The starting design is a 93-residue minibinder set against a GFA family protein from a Rhodospirillaceae bacterium. Every structure and outcome here is a prediction, with no binding measurement behind it.

Target: MPQEHKGGCLCGDIRYQVSSDPLVQCYCCCETCQGASGAPAVSWIAVRESGFEITAGKPVAYGSSPDVIREFCGHCGTALTYRNHGYPDDRFREALVAVTSVSLDNIEAFPPTELFHDNELPDWLPAEQLCPGAKRHHPKVGDHGQP

Starting design: GLRFRLRIISRKTGEILKEKIVEVNSFDEGLDELINLLEEFIEEIKKEEGYEEMKKELEEVIKMAKMVKEYSKEPGEVILEEGNFHVEMEPLN

Co-folded model of the target and the binder:
């Protein structure tokens, strides 16, 4: 049976469940993840939309660019989801949603193994110090890498 | 039903450019009302200076609203920003 993982925001208002294995487990170090979180990098898991469900509460949806919607708890501020609907062509029949991996109840379930945009980390946090041995990705301008 | 306050606000001036309270049966219907309000506003400003730039920005907001409708599973508040426009749908309870 597929294993279900549950999570939510700091205050408990918003609960969710993840019912499929992640396709990606990463840190995203890009400036928009930095701006949205106030952290030098954010740890995400990306799952198919069919494997993600809000089970309690209603997050705030924030759109600051045409391709990106982020959701967070309006009470406590916890970042929860990231969606970028400019996903790759034709072989992907279902959209992905990125979920903050440390908002899971079990933060050990899906440790990050990849880095996206690690060239945007501040000088005081080298990529090797953040995630030793991680596979590194630097999608080009106009590309929206997975978080 | 569900009641929402819809607003289009100038980021430059803070002025509320449009405001509407709607009562609907679902979150999806609330977003349909927001999209309708944005389309109505585009028509209202048709003869104003800077129309083409404002229209482009508002059309990007409509695209974002459609993305929220398609992918988000009943969020609470919706905040969409592009160019000079801050657009929001706020539940009233």
């Amino acid at each position: 049976m597929p294993q279900e993982h549950k999570g939510g925001c700091l205050c408990g208002d918003i609960r969710y469940q993840v019912s499929s294995d992640p396709l990606v487990q990463c840190y995203c170090c890009c400036e928009t993840c930095q701006g949205a979180s106030g952290a030098p990098a954010v740890s995400w898991i990306a799952v198919r939309e069919s494997g993600f469900e809000i089970t309690a509460g209603k997050p705030v949806a924030y759109g600051s660019s045409p391709d990106v919607i982020r959701e967070f708890c309006g009470h406590c501020g916890t970042a929860l989801t990231y969606r970028n609907h400019g996903y790759p062509d034709d072989r992907f029949r279902e959209a992905l949603v990125a979920v903050t991996s440390v908002s899971l109840d079990n933060i050990e379930a899906f440790p990050p193994t990849e880095l996206f945009h690690d060239n945007e980390l501040p000088d005081w946090l080298p990529a090797e110090q953040l995630c030793p041995g991680a596979k590194r990705h630097h999608p080009k301008v106009g590309d929206h890498g997975q978080p | 039903g569900l009641r929402f306050r819809l607003r289009i606000i100038s980021r430059k001036t803070g002025e509320i450019l449009k405001e509407k309270i709607v009562e609907v049966n679902s979150f999806d219907e609330g977003l349909d009302e927001l999209i309708n309000l944005l389309e109505e506003f585009i028509e209202e400003i048709k003869k104003e200076e800077g129309y083409e730039e404002m229209k482009k920005e508002l059309e990007e907001v409509i695209k974002m609203a459609k993305m929220v409708k398609e992918y988000s599973k009943e969020p609470g508040e919706v905040i969409l920003e592009e160019g000079n426009f801050h657009v929001e749908m706020e539940p009233l309870n």

The binder's third strand pairs with the target's backbone at Ala61 and Gly63. Its second helix lays Met64, Met67, Val68 and Tyr71 across a target surface that includes Pro66, Ile69, Arg83 and His85, and the connecting loop also touches the target. Each design is compared with the baseline, the best design so far.

## Design 1

Q: What does p.Tyr71Leu/p.Glu77Tyr do?

A: Predicted affinity is lower. On the helix, Leu71 still meets target Arg83 and His85 but misses Ala95, while binder Val68 loses target Ala61. On the strand, Tyr77 keeps glutamate's contacts. Thinner helix packing may be the cost.

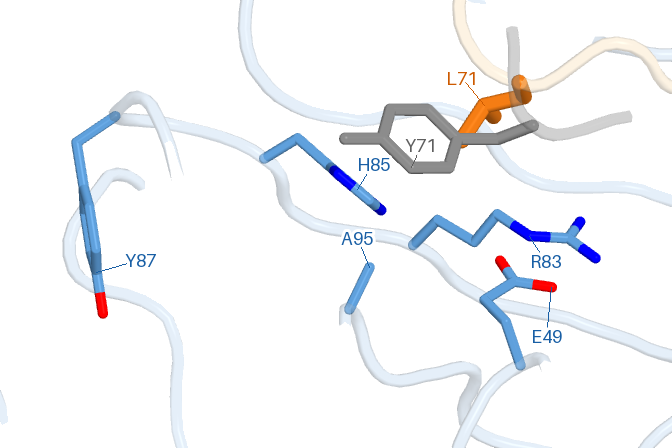
The p.Tyr71Leu swap, old side chain gray and new orange, with target Arg83, His85 and Ala95 in blue. Here and below, any dashes link polar atoms that lie close in one sampled model; the text goes by what most predictions agree on, which may be fewer bonds.

## Design 2

Q: How does p.Ser72Ile fare?

A: The modelled interaction gets much stronger. In the loop, Ser72 hydrogen-bonds to target Glu71; isoleucine gives that up to nestle against target Ile69, Glu71 and Arg83. A nonpolar side chain probably suits Ile69 and the carbon stems of its charged neighbours. This becomes the baseline.

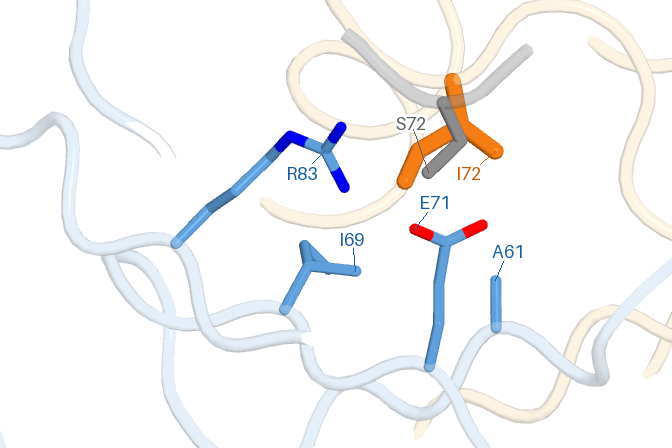
The p.Ser72Ile swap beside target Ile69, Glu71 and Arg83.

## Design 3

Q: What follows from p.Glu60Leu/p.Tyr71Val/p.Ile72Trp?

A: Predicted affinity is far lower. Leu60 keeps the helix's contact with target Pro66, but Val71 loses target Ala95. Trp72 retains isoleucine's partners and adds a hydrogen bond to target Glu71. Valine may be too short, or tryptophan too bulky.

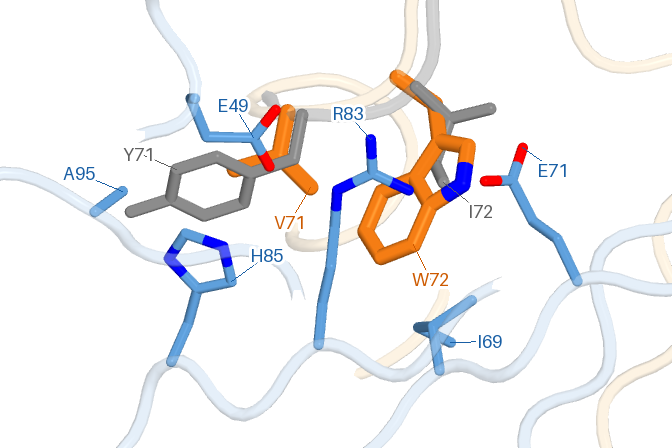
The p.Tyr71Val/p.Ile72Trp swaps near target Ile69, Glu71 and His85.

## Design 4

Q: And p.Met67Asp/p.Pro75Gln?

A: The modelled interaction gets much weaker. Binder Met67 spreads over target Asp67, Val68, Ile69, Arg83 and His85. Aspartate forfeits that packing and brings a negative charge near the target's Asp67, probably repelling it. In the loop, Gln75 gains a hydrogen bond to target Glu71, but Glu74 loses its salt bridge to target Lys58.

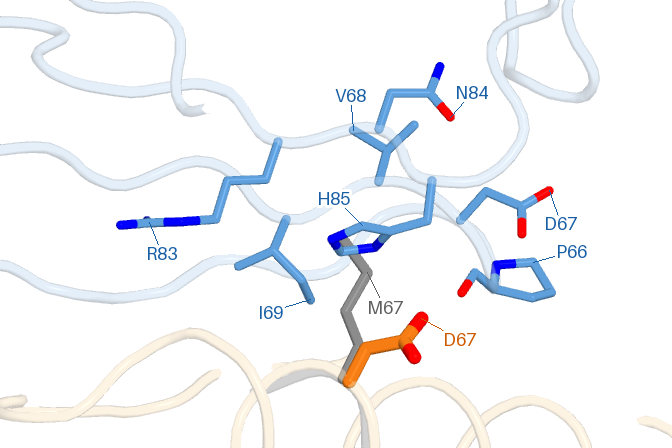
The p.Met67Asp swap facing target Asp67, Ile69 and His85.

## Design 5

Q: What comes of p.Tyr71Ile/p.Glu77Met/p.Glu81Arg?

A: Predicted affinity is much lower, and the binder cannot be placed reliably. The swaps remove the ring that meets target His85 and Ala95, and reverse the charge that faces target Tyr62. Their separate effects are unknown.

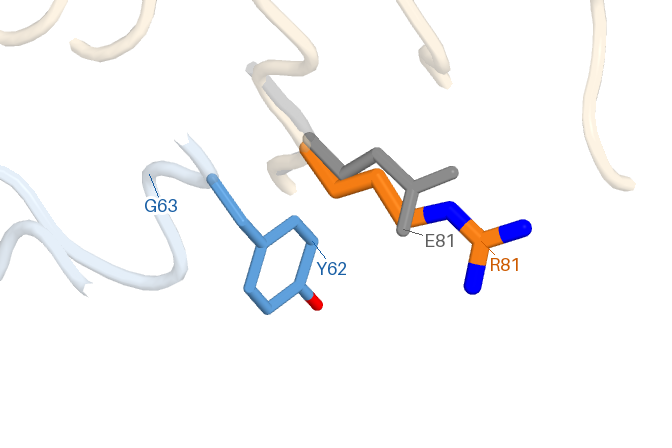
The p.Glu81Arg swap with target Tyr62 and Gly63.

## Design 6

Q: How does p.Pro75Tyr/p.Glu77Tyr compare?

A: The pair makes the modelled interaction far weaker. Pro75 rests on target Ala61, whereas Tyr75 only grazes target Lys58 and Pro59. Tyr77 keeps the old contacts, but Ile72 loses target Ile69, Ile79 loses target Val60 and the Glu74 salt bridge breaks. Proline's rigidity may help shape the loop.

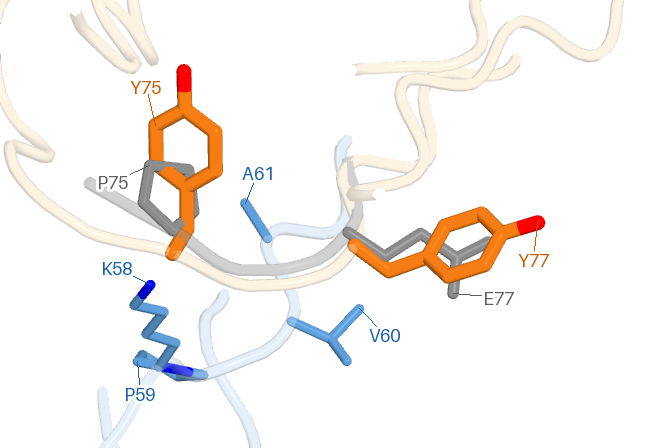
The p.Pro75Tyr/p.Glu77Tyr swaps along target Lys58 to Ala61.

## Design 7

Q: What happens with p.Lys63Ile/p.Tyr71Trp/p.Val78Leu?

A: Predicted affinity is far lower. In the baseline, these positions touch target Pro66, His85 and Ala95, and lightly Ala61. The variant has no dependable placement, so contacts cannot identify the cause.

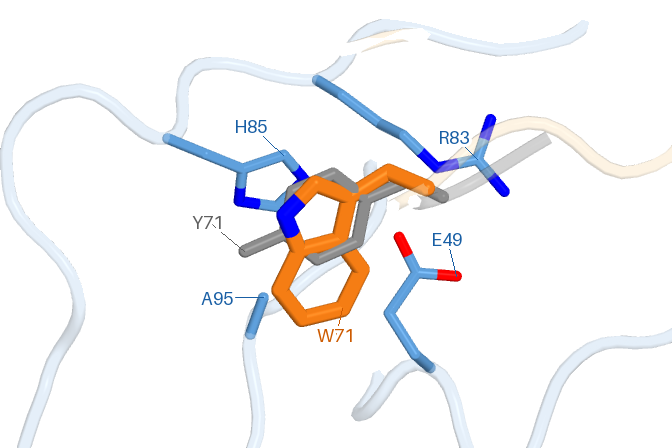
The p.Tyr71Trp swap, overlaid on the baseline's pose, near target His85 and Ala95.

## Design 8

Q: What about p.Tyr71Leu/p.Leu80Phe?

A: Here the modelled interaction gets much weaker. Leu71 trades target Ala95 for Arg83 and keeps His85, while Phe80 on the strand sits more firmly on target Gly63. These modest shifts do not explain so large a drop.

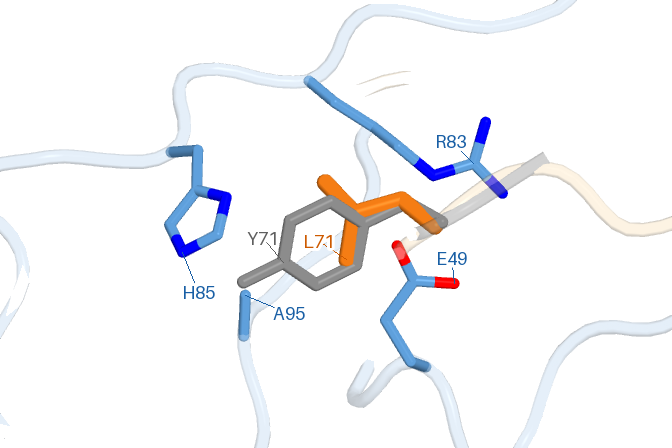
The p.Tyr71Leu swap among target Arg83, His85 and Ala95.

## Design 9

Q: Where does p.Met64Asp/p.Glu74Trp lead?

A: To much lower predicted affinity, with the binder's position uncertain. Met64 covers target Gly63 through Pro66, where burying a charge is probably costly. Tryptophan also cannot replace Glu74's salt bridge to target Lys58. Either swap could contribute.

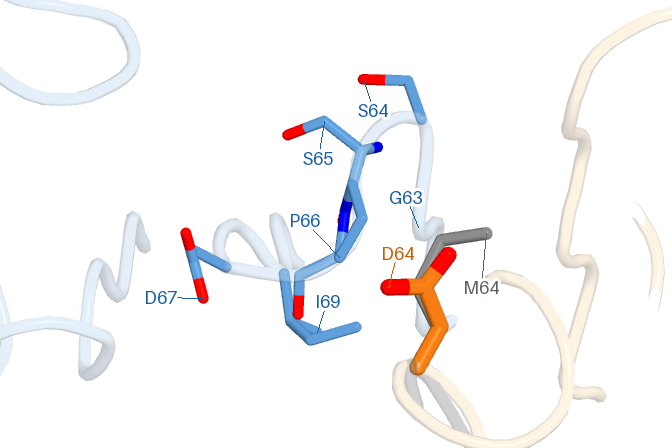
The p.Met64Asp swap, overlaid on the baseline's pose, beside target Gly63 to Pro66.

## Design 10

Q: What is the effect of p.Tyr71Trp/p.Gly76Ser?

A: Predicted affinity is about the same, so the baseline stays. Trp71 keeps target His85 and Ala95 and adds Arg83, suggesting that another aromatic ring fits. In the loop, Ser76 adds hydrogen bonds to the target's backbone at Lys58 and Pro59. Met64 gains target Ile69, while Ile79 loses target Val60.

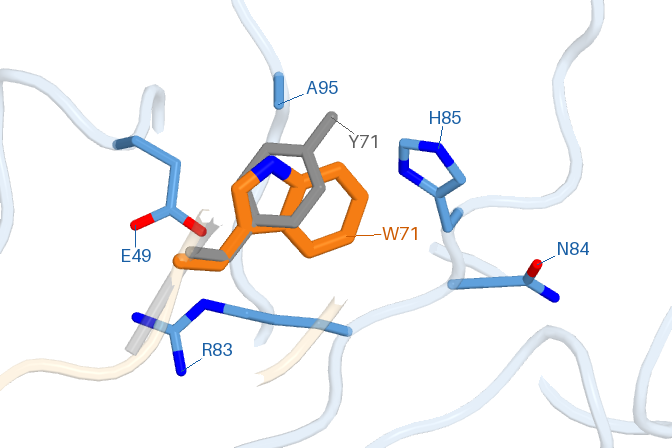
The p.Tyr71Trp swap with target Arg83, His85 and Ala95.

## Design 11

Q: How does p.Ile72Thr/p.Leu80Ala turn out?

A: The modelled interaction gets far weaker. The smaller, polar Thr72 merely brushes target Ile69 and Arg83, and Ala80 loses a faint contact with that Ile69. Met67 leaves target Arg83, and the Glu74 salt bridge goes. This fits a need for nonpolar bulk at binder position 72, though alanine may contribute.

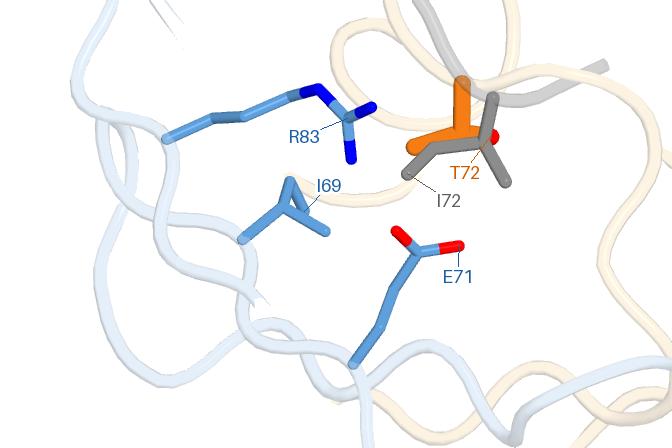
The p.Ile72Thr swap beside target Ile69, Glu71 and Arg83.

## Design 12

Q: What does p.Glu77Val do alone?

A: Predicted affinity is lower. The backbone hydrogen bond to target Ala61 survives, but contact with target Val60 disappears, as does the Glu74 salt bridge. Valine seems too short for this position.

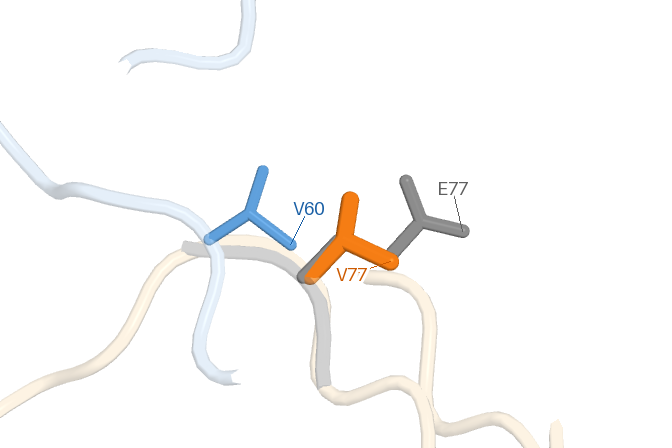
The p.Glu77Val swap opposite target Val60.

## Design 13

Q: And p.Glu74Trp/p.Val78Ile?

A: With these, the modelled interaction gets weaker. Trp74 skims target Gly57, Lys58 and Pro59 instead of pairing with the lysine's charge. Ile78, like valine, hardly reaches target Ala61, so the missing salt bridge is the likelier cause.

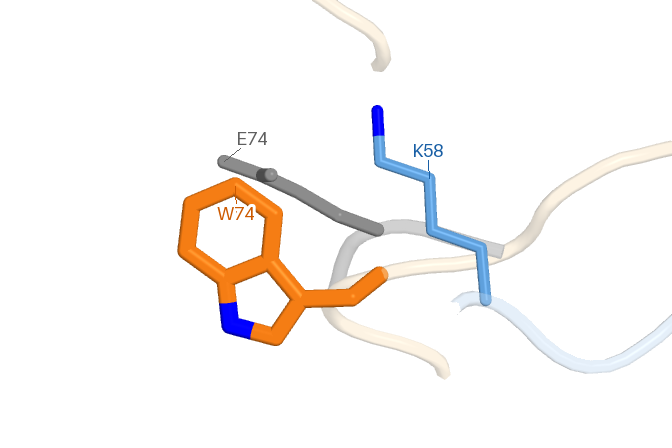
The p.Glu74Trp swap near target Lys58.

## Design 14

Q: How does p.Glu81Asp fare?

A: Predicted affinity is essentially unchanged, and the swap is not kept. The shorter acid still touches and hydrogen-bonds to target Tyr62, and its backbone still pairs with target Gly63. Either length appears to serve.

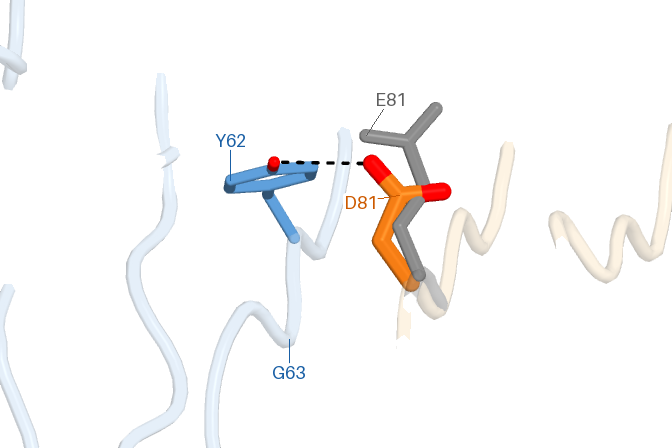
The p.Glu81Asp swap with target Tyr62 and Gly63.

## Design 15

Q: What comes of p.Glu77Leu/p.Glu82Ile?

A: Predicted affinity is higher, and both strand swaps join the baseline. Leu77 keeps the contact with target Val60 that valine misses, although Ile79 loses its own. Ile82 settles against target Ser65, which glutamate only brushes. Closer packing or shedding charge may help, but neither swap is tested alone.

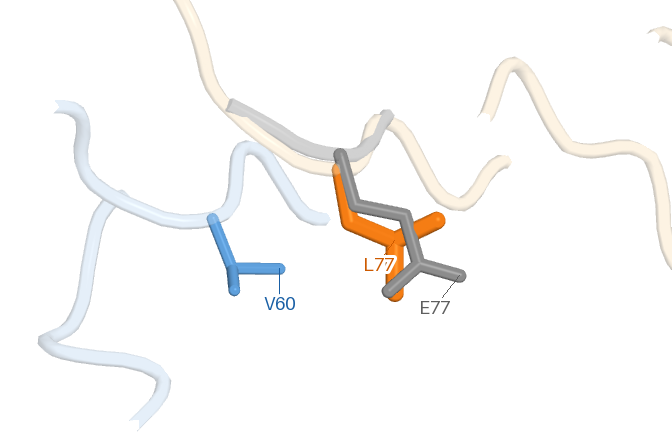
The p.Glu77Leu swap opposite target Val60.

## Design 16

Q: What happens with p.Met64Asn/p.Tyr71Leu/p.Ile82Ser?

A: The modelled interaction gets weaker. Asn64 hydrogen-bonds to the target's backbone at Ser65 and Val68 but loses target Ile69. Leu71 gives up target Glu49 and Ala95, and Ser82 makes no lasting contact. The new polar bonds apparently fail to repay the lost packing.

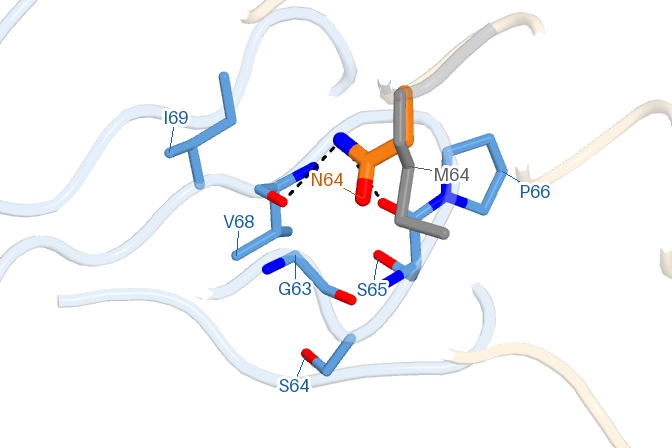
The p.Met64Asn swap among target Ser65, Pro66, Val68 and Ile69.

## Design 17

Q: What does p.Glu60Asp/p.Gly76Ser/p.Glu81Asp do?

A: The modelled interaction gets stronger, and all three swaps are kept. Both aspartates preserve the glutamates' contacts. Ser76 leans on target Lys58 and adds hydrogen bonds to the backbone there and at Pro59, while Pro75 regains target Ala61. Serine is a plausible contributor, yet it brings no gain alongside Trp71 in design 10, so the credit stays with the combination.

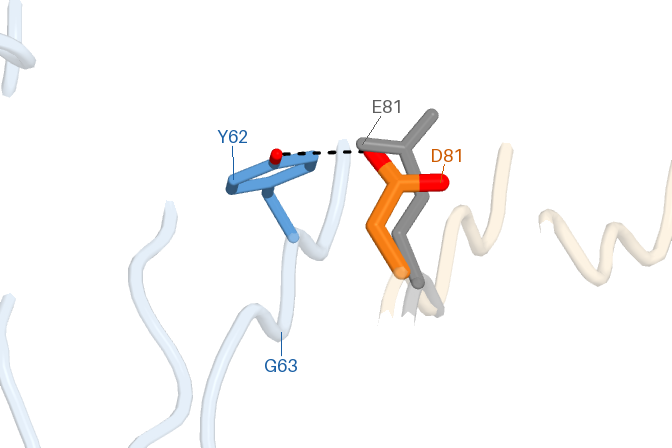
The p.Glu81Asp swap beside target Tyr62 and Gly63.

## The resulting binder

Design 17 is the best overall, with far higher predicted affinity than the start and a confidently modelled interface. It carries p.Glu60Asp/p.Ser72Ile/p.Gly76Ser/p.Glu77Leu/p.Glu81Asp/p.Glu82Ile.

Final sequence: GLRFRLRIISRKTGEILKEKIVEVNSFDEGLDELINLLEEFIEEIKKEEGYEEMKKELEDVIKMAKMVKEYIKEPSLVILDIGNFHVEMEPLN

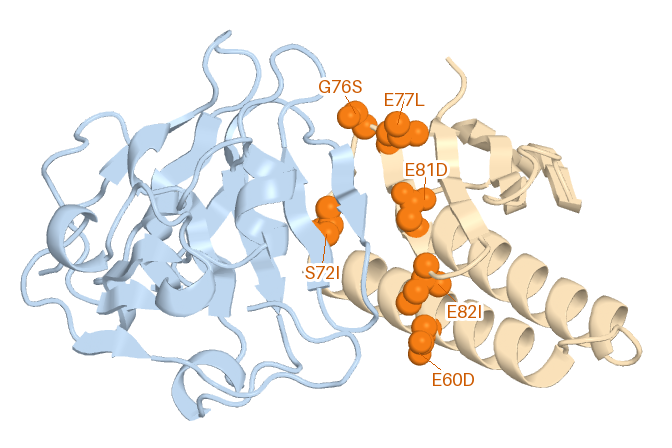
The whole final complex, target pale blue and binder pale orange, with side chains that differ from the start as orange spheres.

## What this target wants

The predictions favor a binder strand whose backbone, at positions 77, 79 and 81, pairs with target Ala61 and Gly63. They prefer Leu77, long enough to reach target Val60, together with Ile82 against target Ser65, and accept either acid at 81 beside target Tyr62.

In the binder's loop, the clearest preference is for nonpolar Ile72 against target Ile69, Glu71 and Arg83. The favored loop also has Glu74 opposite target Lys58, a rigid Pro75 and a small hydrogen-bonding Ser76. On the helix, the predictions favor long, nonpolar methionines at 64 and 67 and an aromatic ring at 71 near target His85.

They argue against aspartate at binder positions 64 or 67, aliphatic residues at 71, small polar residues at 72, tryptophan at 74, replacing Pro75, and valine at 77. Most of these cautions come from combined swaps, so they are less certain than the single-swap lessons at 72 and 77.